A binder for this site on a bacterial nucleotidyltransferase domain-containing protein faces a mixed chemical problem: acidic and basic side chains lie close beside exposed hydrophobic ones, across helices, strands and loops. The starting design is a 63-residue helical minibinder that meets this surface with its first and third helices. All structures here are modeled, and every effect on binding is an estimate that no experiment has tested.

Target sequence: MISRITNGTISNHIAGLCQSIVDKFRPHKVILFGSYAYGTPAPDSDIDLLVVMPYAGKEMEKMVEVRRLLDSSMPVDVLVKTPHQIEEQIGLGDLFINEVLEKGKVLYEAGDS

Starting binder sequence: SILAENFRRFQKSAKKFALSNISDPDEAERVHQRLVKAAADGIRTEGISTVEDMELAADKVLP

Each round makes one replacement in the binder and compares the result with the parent sequence, meaning the best design up to that point.

In the first round, V51Q in helix 3 leaves predicted binding essentially unchanged. The valine only grazes target R67, whereas the longer glutamine rests against it. This closer contact brings no evident benefit, and V51 stays.

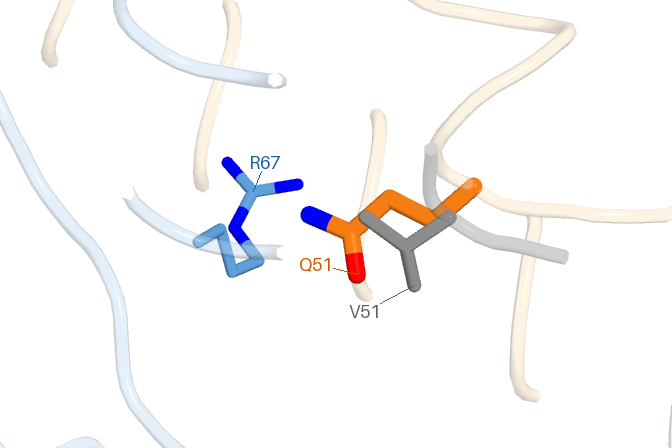
V51Q beside target R67, with the old side chain in gray, the new one in orange and target residues in blue. Dashes in these pictures mark polar contacts in a single prediction; only those that persist from model to model count as bonds in the text.

The predicted effect of N21Y, in helix 1, is strongly negative. Asparagine hydrogen-bonds to target E59 and K81, and its compact amide suits such a pair because it can both donate and accept. Tyrosine loses these bonds and makes only glancing contact with either residue. Its ring is probably too large to place a polar group where it is needed. N21 is retained.

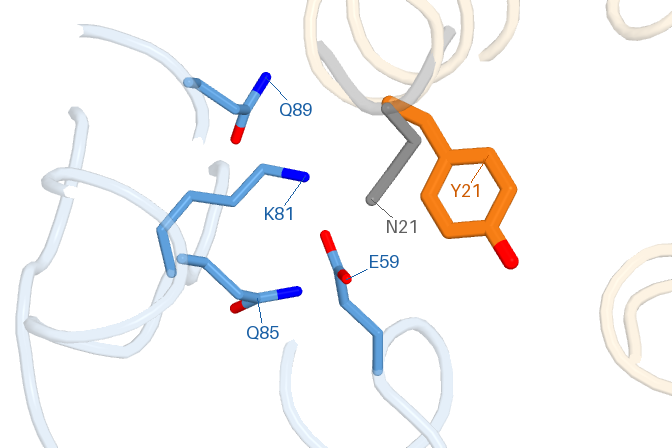
N21Y with target E59, K81, Q85 and Q89.

F17R, also in helix 1, is predicted to diminish binding sharply. The phenylalanine lies against target E59, M60 and M63, where the methionines offer a nonpolar surface well suited to an aromatic ring. With arginine, the complex cannot be modeled reliably, so its contacts are unknown. A plausible cause is the cost of putting a charge on that surface, and F17 is kept.

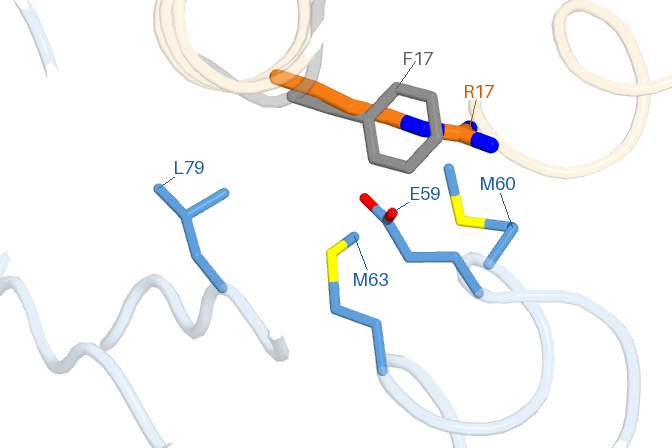
F17R with target E59, M60, M63 and L79.

Replacing K12 in helix 1 with histidine (K12H) has a neutral predicted effect. The lysine has only marginal contact with target D46, and the histidine is similarly distant from D46 and D77. Neither engages these carboxylates firmly, and the parent sequence stands.

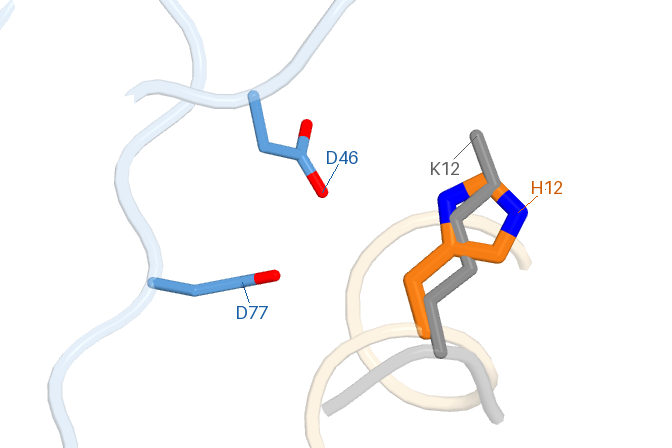
K12H with target D46 and D77.

D59S, in helix 3, is predicted to boost binding. The aspartate contacts target K58 and M60 and forms a salt bridge with K58, but it also sits near the like charge of target E61. Serine keeps the backbone hydrogen bond to K58 and the M60 contact while shedding both the bridge and the repulsion. Elsewhere, binder K12 gains a salt bridge with target D46. The benefit may come from the smaller side chain, the charge relief or this distant adjustment, which the round cannot separate. S59 enters the parent sequence.

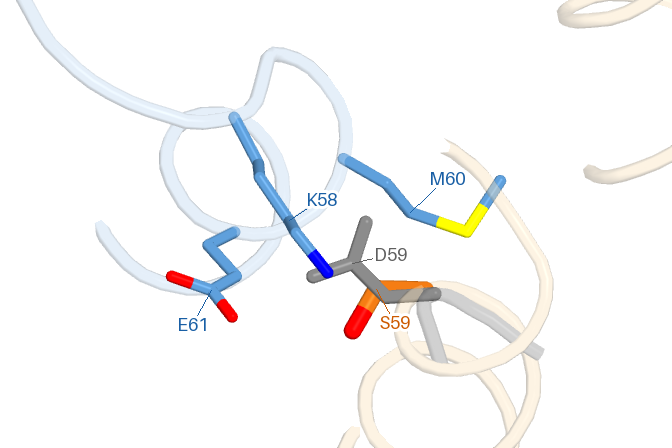
D59S with target K58, M60 and E61.

The helix 3 replacement E52Q is inferior by the score. Glutamate lies along target V64, R67 and R68, while glutamine reaches only R67. Binder D53 also loses its salt bridge with target R68, and binder E55 comes near the like charge of target D77, although binder S13 gains a hydrogen bond to that aspartate. Since the two side chains are nearly the same shape, the negative charge probably helps hold this helix against the arginines. E52 remains.

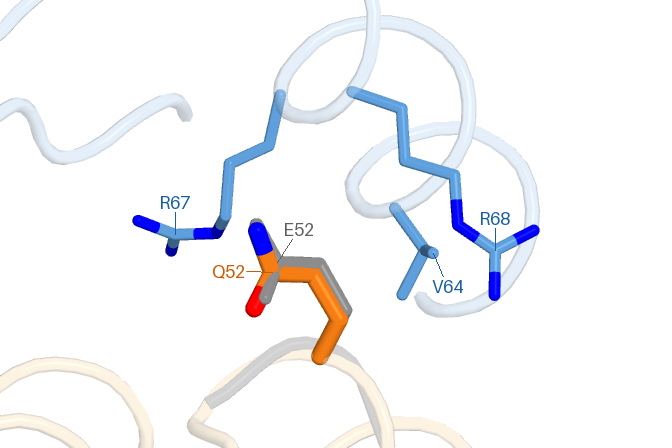
E52Q with target V64, R67 and R68.

K60R makes no appreciable difference to predicted binding. Both basic side chains at this helix 3 position merely brush target K58, so the exchange preserves the charge and adds no interaction. It is not adopted.

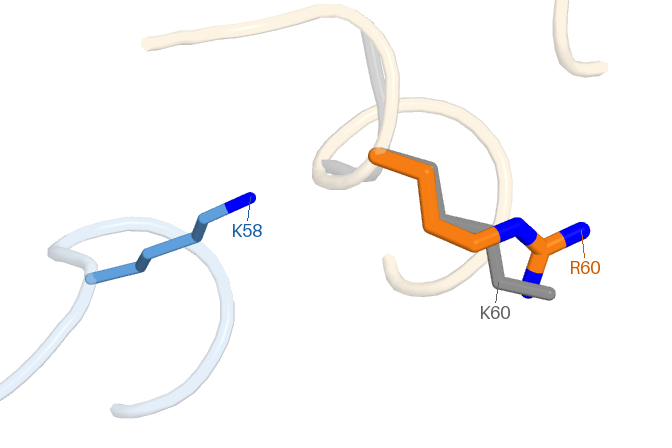
K60R with target K58.

With K16N in helix 1, predicted binding holds level. The lysine forms salt bridges with target D46, D48 and D77, all of which asparagine gives up for contacts with target L79 and F96. The new contacts may compensate, or the bridges may be worth little once the cost of stripping water from the charges is paid. K16 stays in the parent sequence.

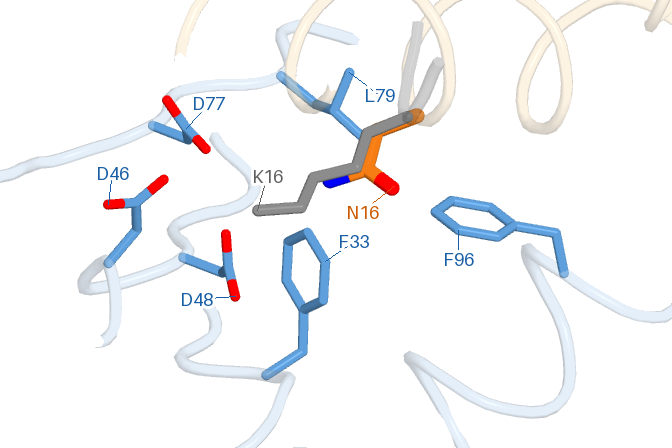
K16N with target F33, D46, D48, D77, L79 and F96.

For E55L, in helix 3, the predicted effect is positive. The glutamate touches target M60, V64 and R67 and forms a salt bridge with R67. Leucine keeps the V64 and R67 contacts, presenting a nonpolar surface that likely suits the valine and the hydrocarbon stem of the arginine.

The surrounding polar network also shifts. Binder E52 takes over the bridge to target R67, binder R9 leaves the like charge of R67 and pairs with target D46, and binder S13 moves its hydrogen bond from R67 to target D77. Better hydrophobic matching and better charge pairing may both contribute. L55 is carried forward alongside S59.

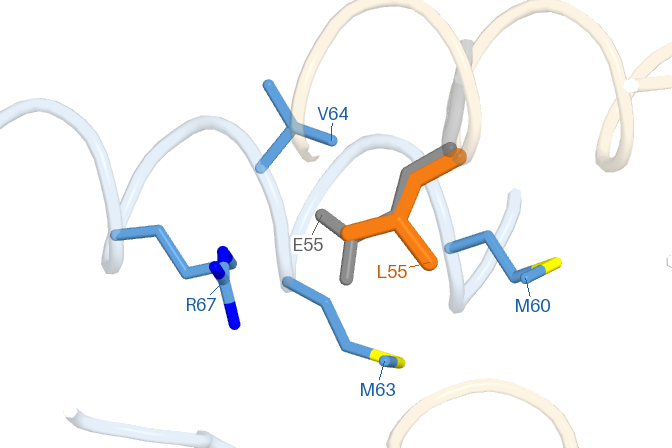
E55L with target M60, M63, V64 and R67.

L55M scores on a par with the updated parent sequence. Methionine adds target M60 and M63 to the leucine's contacts with V64 and R67, but binder A58 loses touch with M60. The result suggests that nonpolar character matters more here than exact shape or reach. Leucine is retained.

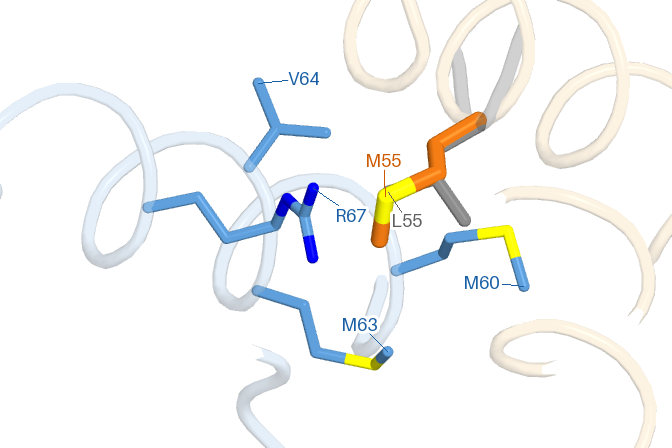
L55M with target M60, M63, V64 and R67.

A4E, near the start of helix 1, has a negligible predicted effect. Neither alanine nor glutamate makes lasting contact with the target. A salt bridge appears between binder R8 and target D44 without an evident gain, and A4 is kept.

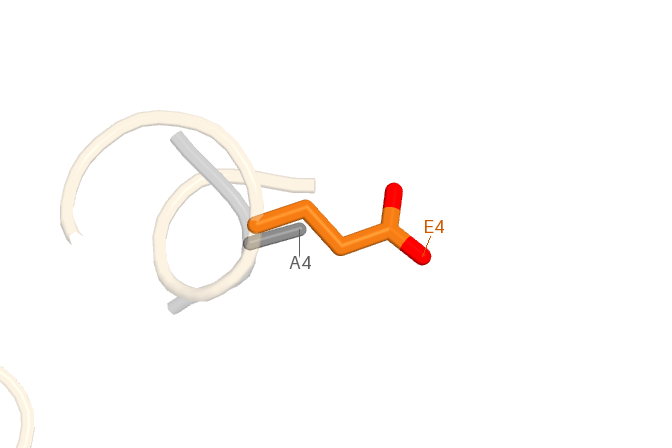
A4E, with no target residue close enough to be drawn.

In the loop after helix 1, S23M is neutral by the score. Serine hydrogen-bonds to target D94, whereas methionine lies against target L92 and D94. The added packing may simply offset the lost bond, and the parent sequence keeps its serine.

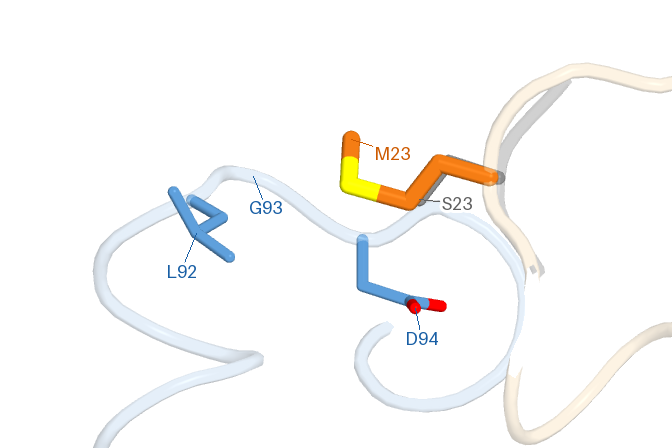
S23M with target L92, G93 and D94.

S23D leaves the binding estimate about where it was. Aspartate exchanges the hydrogen bond for a like charge near target D94, which would ordinarily be unfavorable. Together with the methionine result, this suggests that the loop position contributes little, perhaps because water screens it. S23 again stays.

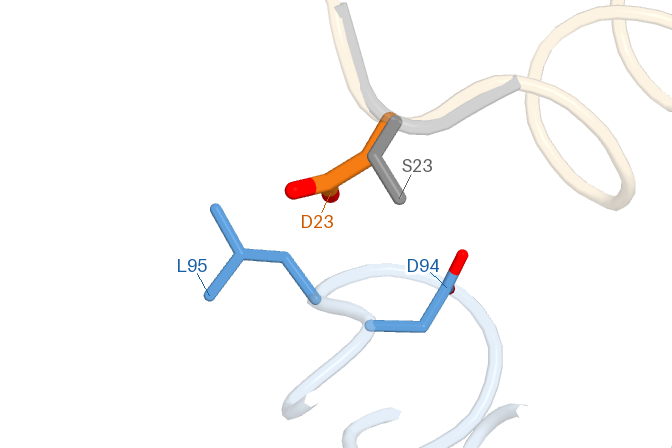
S23D with target D94 and L95.

The helix 1 replacement L19M neither boosts nor diminishes predicted binding. Leucine and methionine both rest on target F96, and either hydrophobic side chain appears adequate to cover the ring. L19 is retained.

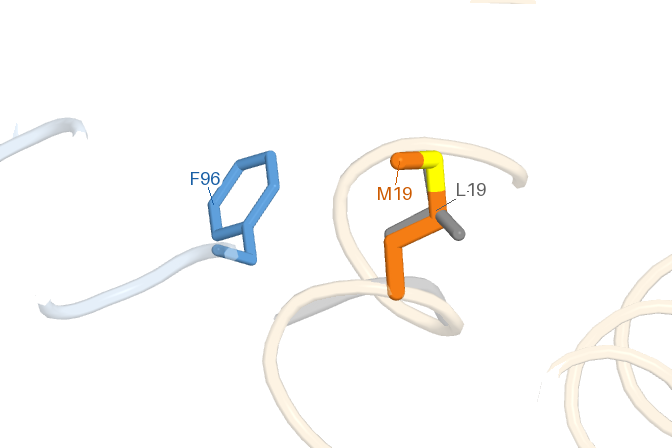
L19M with target F96.

S59E produces no clear change in the score. Binder E59 loses the serine's backbone hydrogen bond to target K58, but lies against K58 and M60, forms a salt bridge with K58 and approaches the like charge of target E61. Binder L55 also gains contact with target M60. Because glutamate restores a negative charge without a clear penalty, repulsion alone is unlikely to explain why serine outscores aspartate. The longer side chain may accommodate the neighboring charges more easily. S59 remains.

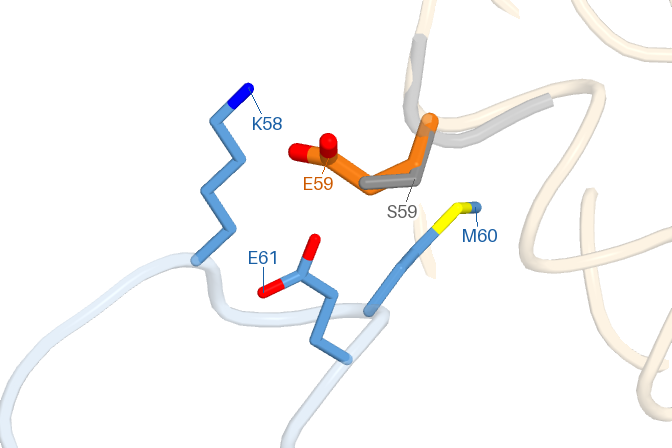
Binder S59E with target K58, M60 and E61.

E52F is predicted to diminish binding. Phenylalanine keeps the contacts with target V64, R67 and R68 but cannot form the glutamate's salt bridge with R67. Binder D53 loses its bridge to R68, and binder V51 and L55 lose contact with R67. A hydrogen bond from binder S13 to R67 and a contact between L55 and target M60 do not make up the difference. Glutamine and phenylalanine both remove the charge and both disrupt the neighboring bridge, which points to a preference for an acid here. E52 is kept.

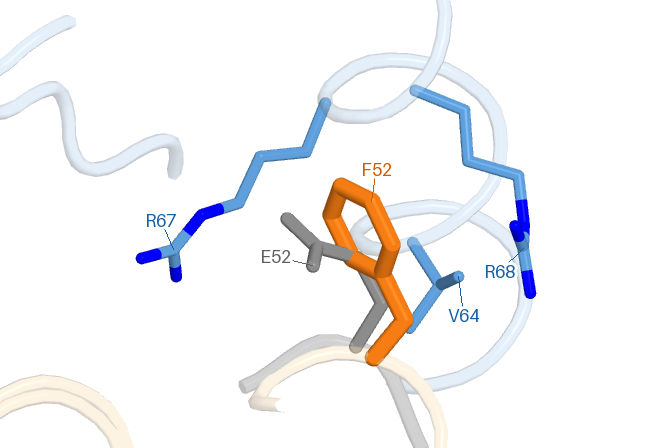
E52F with target V64, R67 and R68.

H32F, in helix 2, is level with the parent sequence by the score. Neither ring engages the target consistently, so the more hydrophobic side chain has no apparent partner there. The histidine stays.

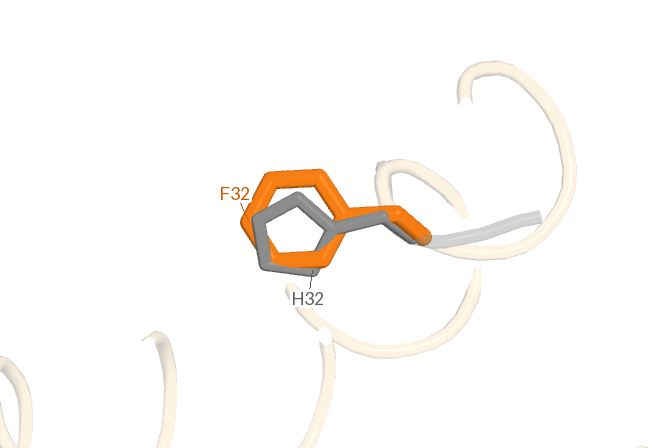
H32F, with no target residue close enough to be drawn.

For G42A, also in helix 2, the predicted effect is negligible. Alanine generally favors a helix more than glycine does, but neither residue holds a contact with the target. The replacement is not carried forward.

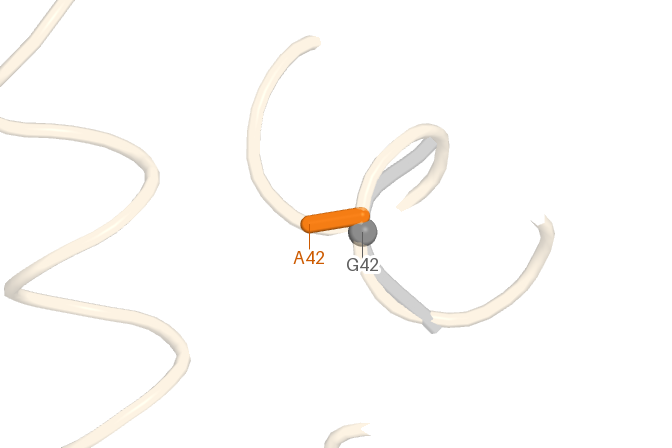
G42A, with no target residue close enough to be drawn.

The best design overall combines D59S and E55L. It is far superior to the starting design by the score, and its interface is modeled with confidence.

Final binder sequence: SILAENFRRFQKSAKKFALSNISDPDEAERVHQRLVKAAADGIRTEGISTVEDMLLAASKVLP

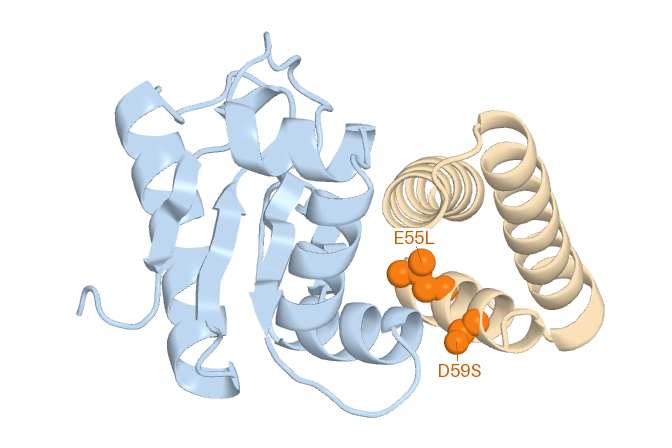
The final complex, with the target in pale blue, the binder in pale orange and the side chains that differ from the start as orange spheres.

For this target, the predictions favor a helix 1 that places a hydrophobic ring, F17, against target M60 and M63, and a compact amide, N21, between target E59 and K81. Binder S20 adds hydrogen bonds to target K81 and Q89, though it is never varied, and leucine or methionine at position 19 covers target F96. Binder R9, K12 and K16 face the target's aspartates, but the bridges from K16 appear dispensable when asparagine takes its place.

On helix 3, the predictions favor an acid at position 52 beside target R67 and R68, and leucine or methionine at position 55 against target V64 and R67. At position 59, near target K58, M60 and E61, they favor serine over aspartate, with glutamate about equal to serine. The choices they disfavor most are arginine at binder position 17 and tyrosine at 21, followed by a neutral residue at 52, glutamate at 55 and aspartate at 59. The replacements tried at peripheral positions offer little predicted gain, even when they add a contact.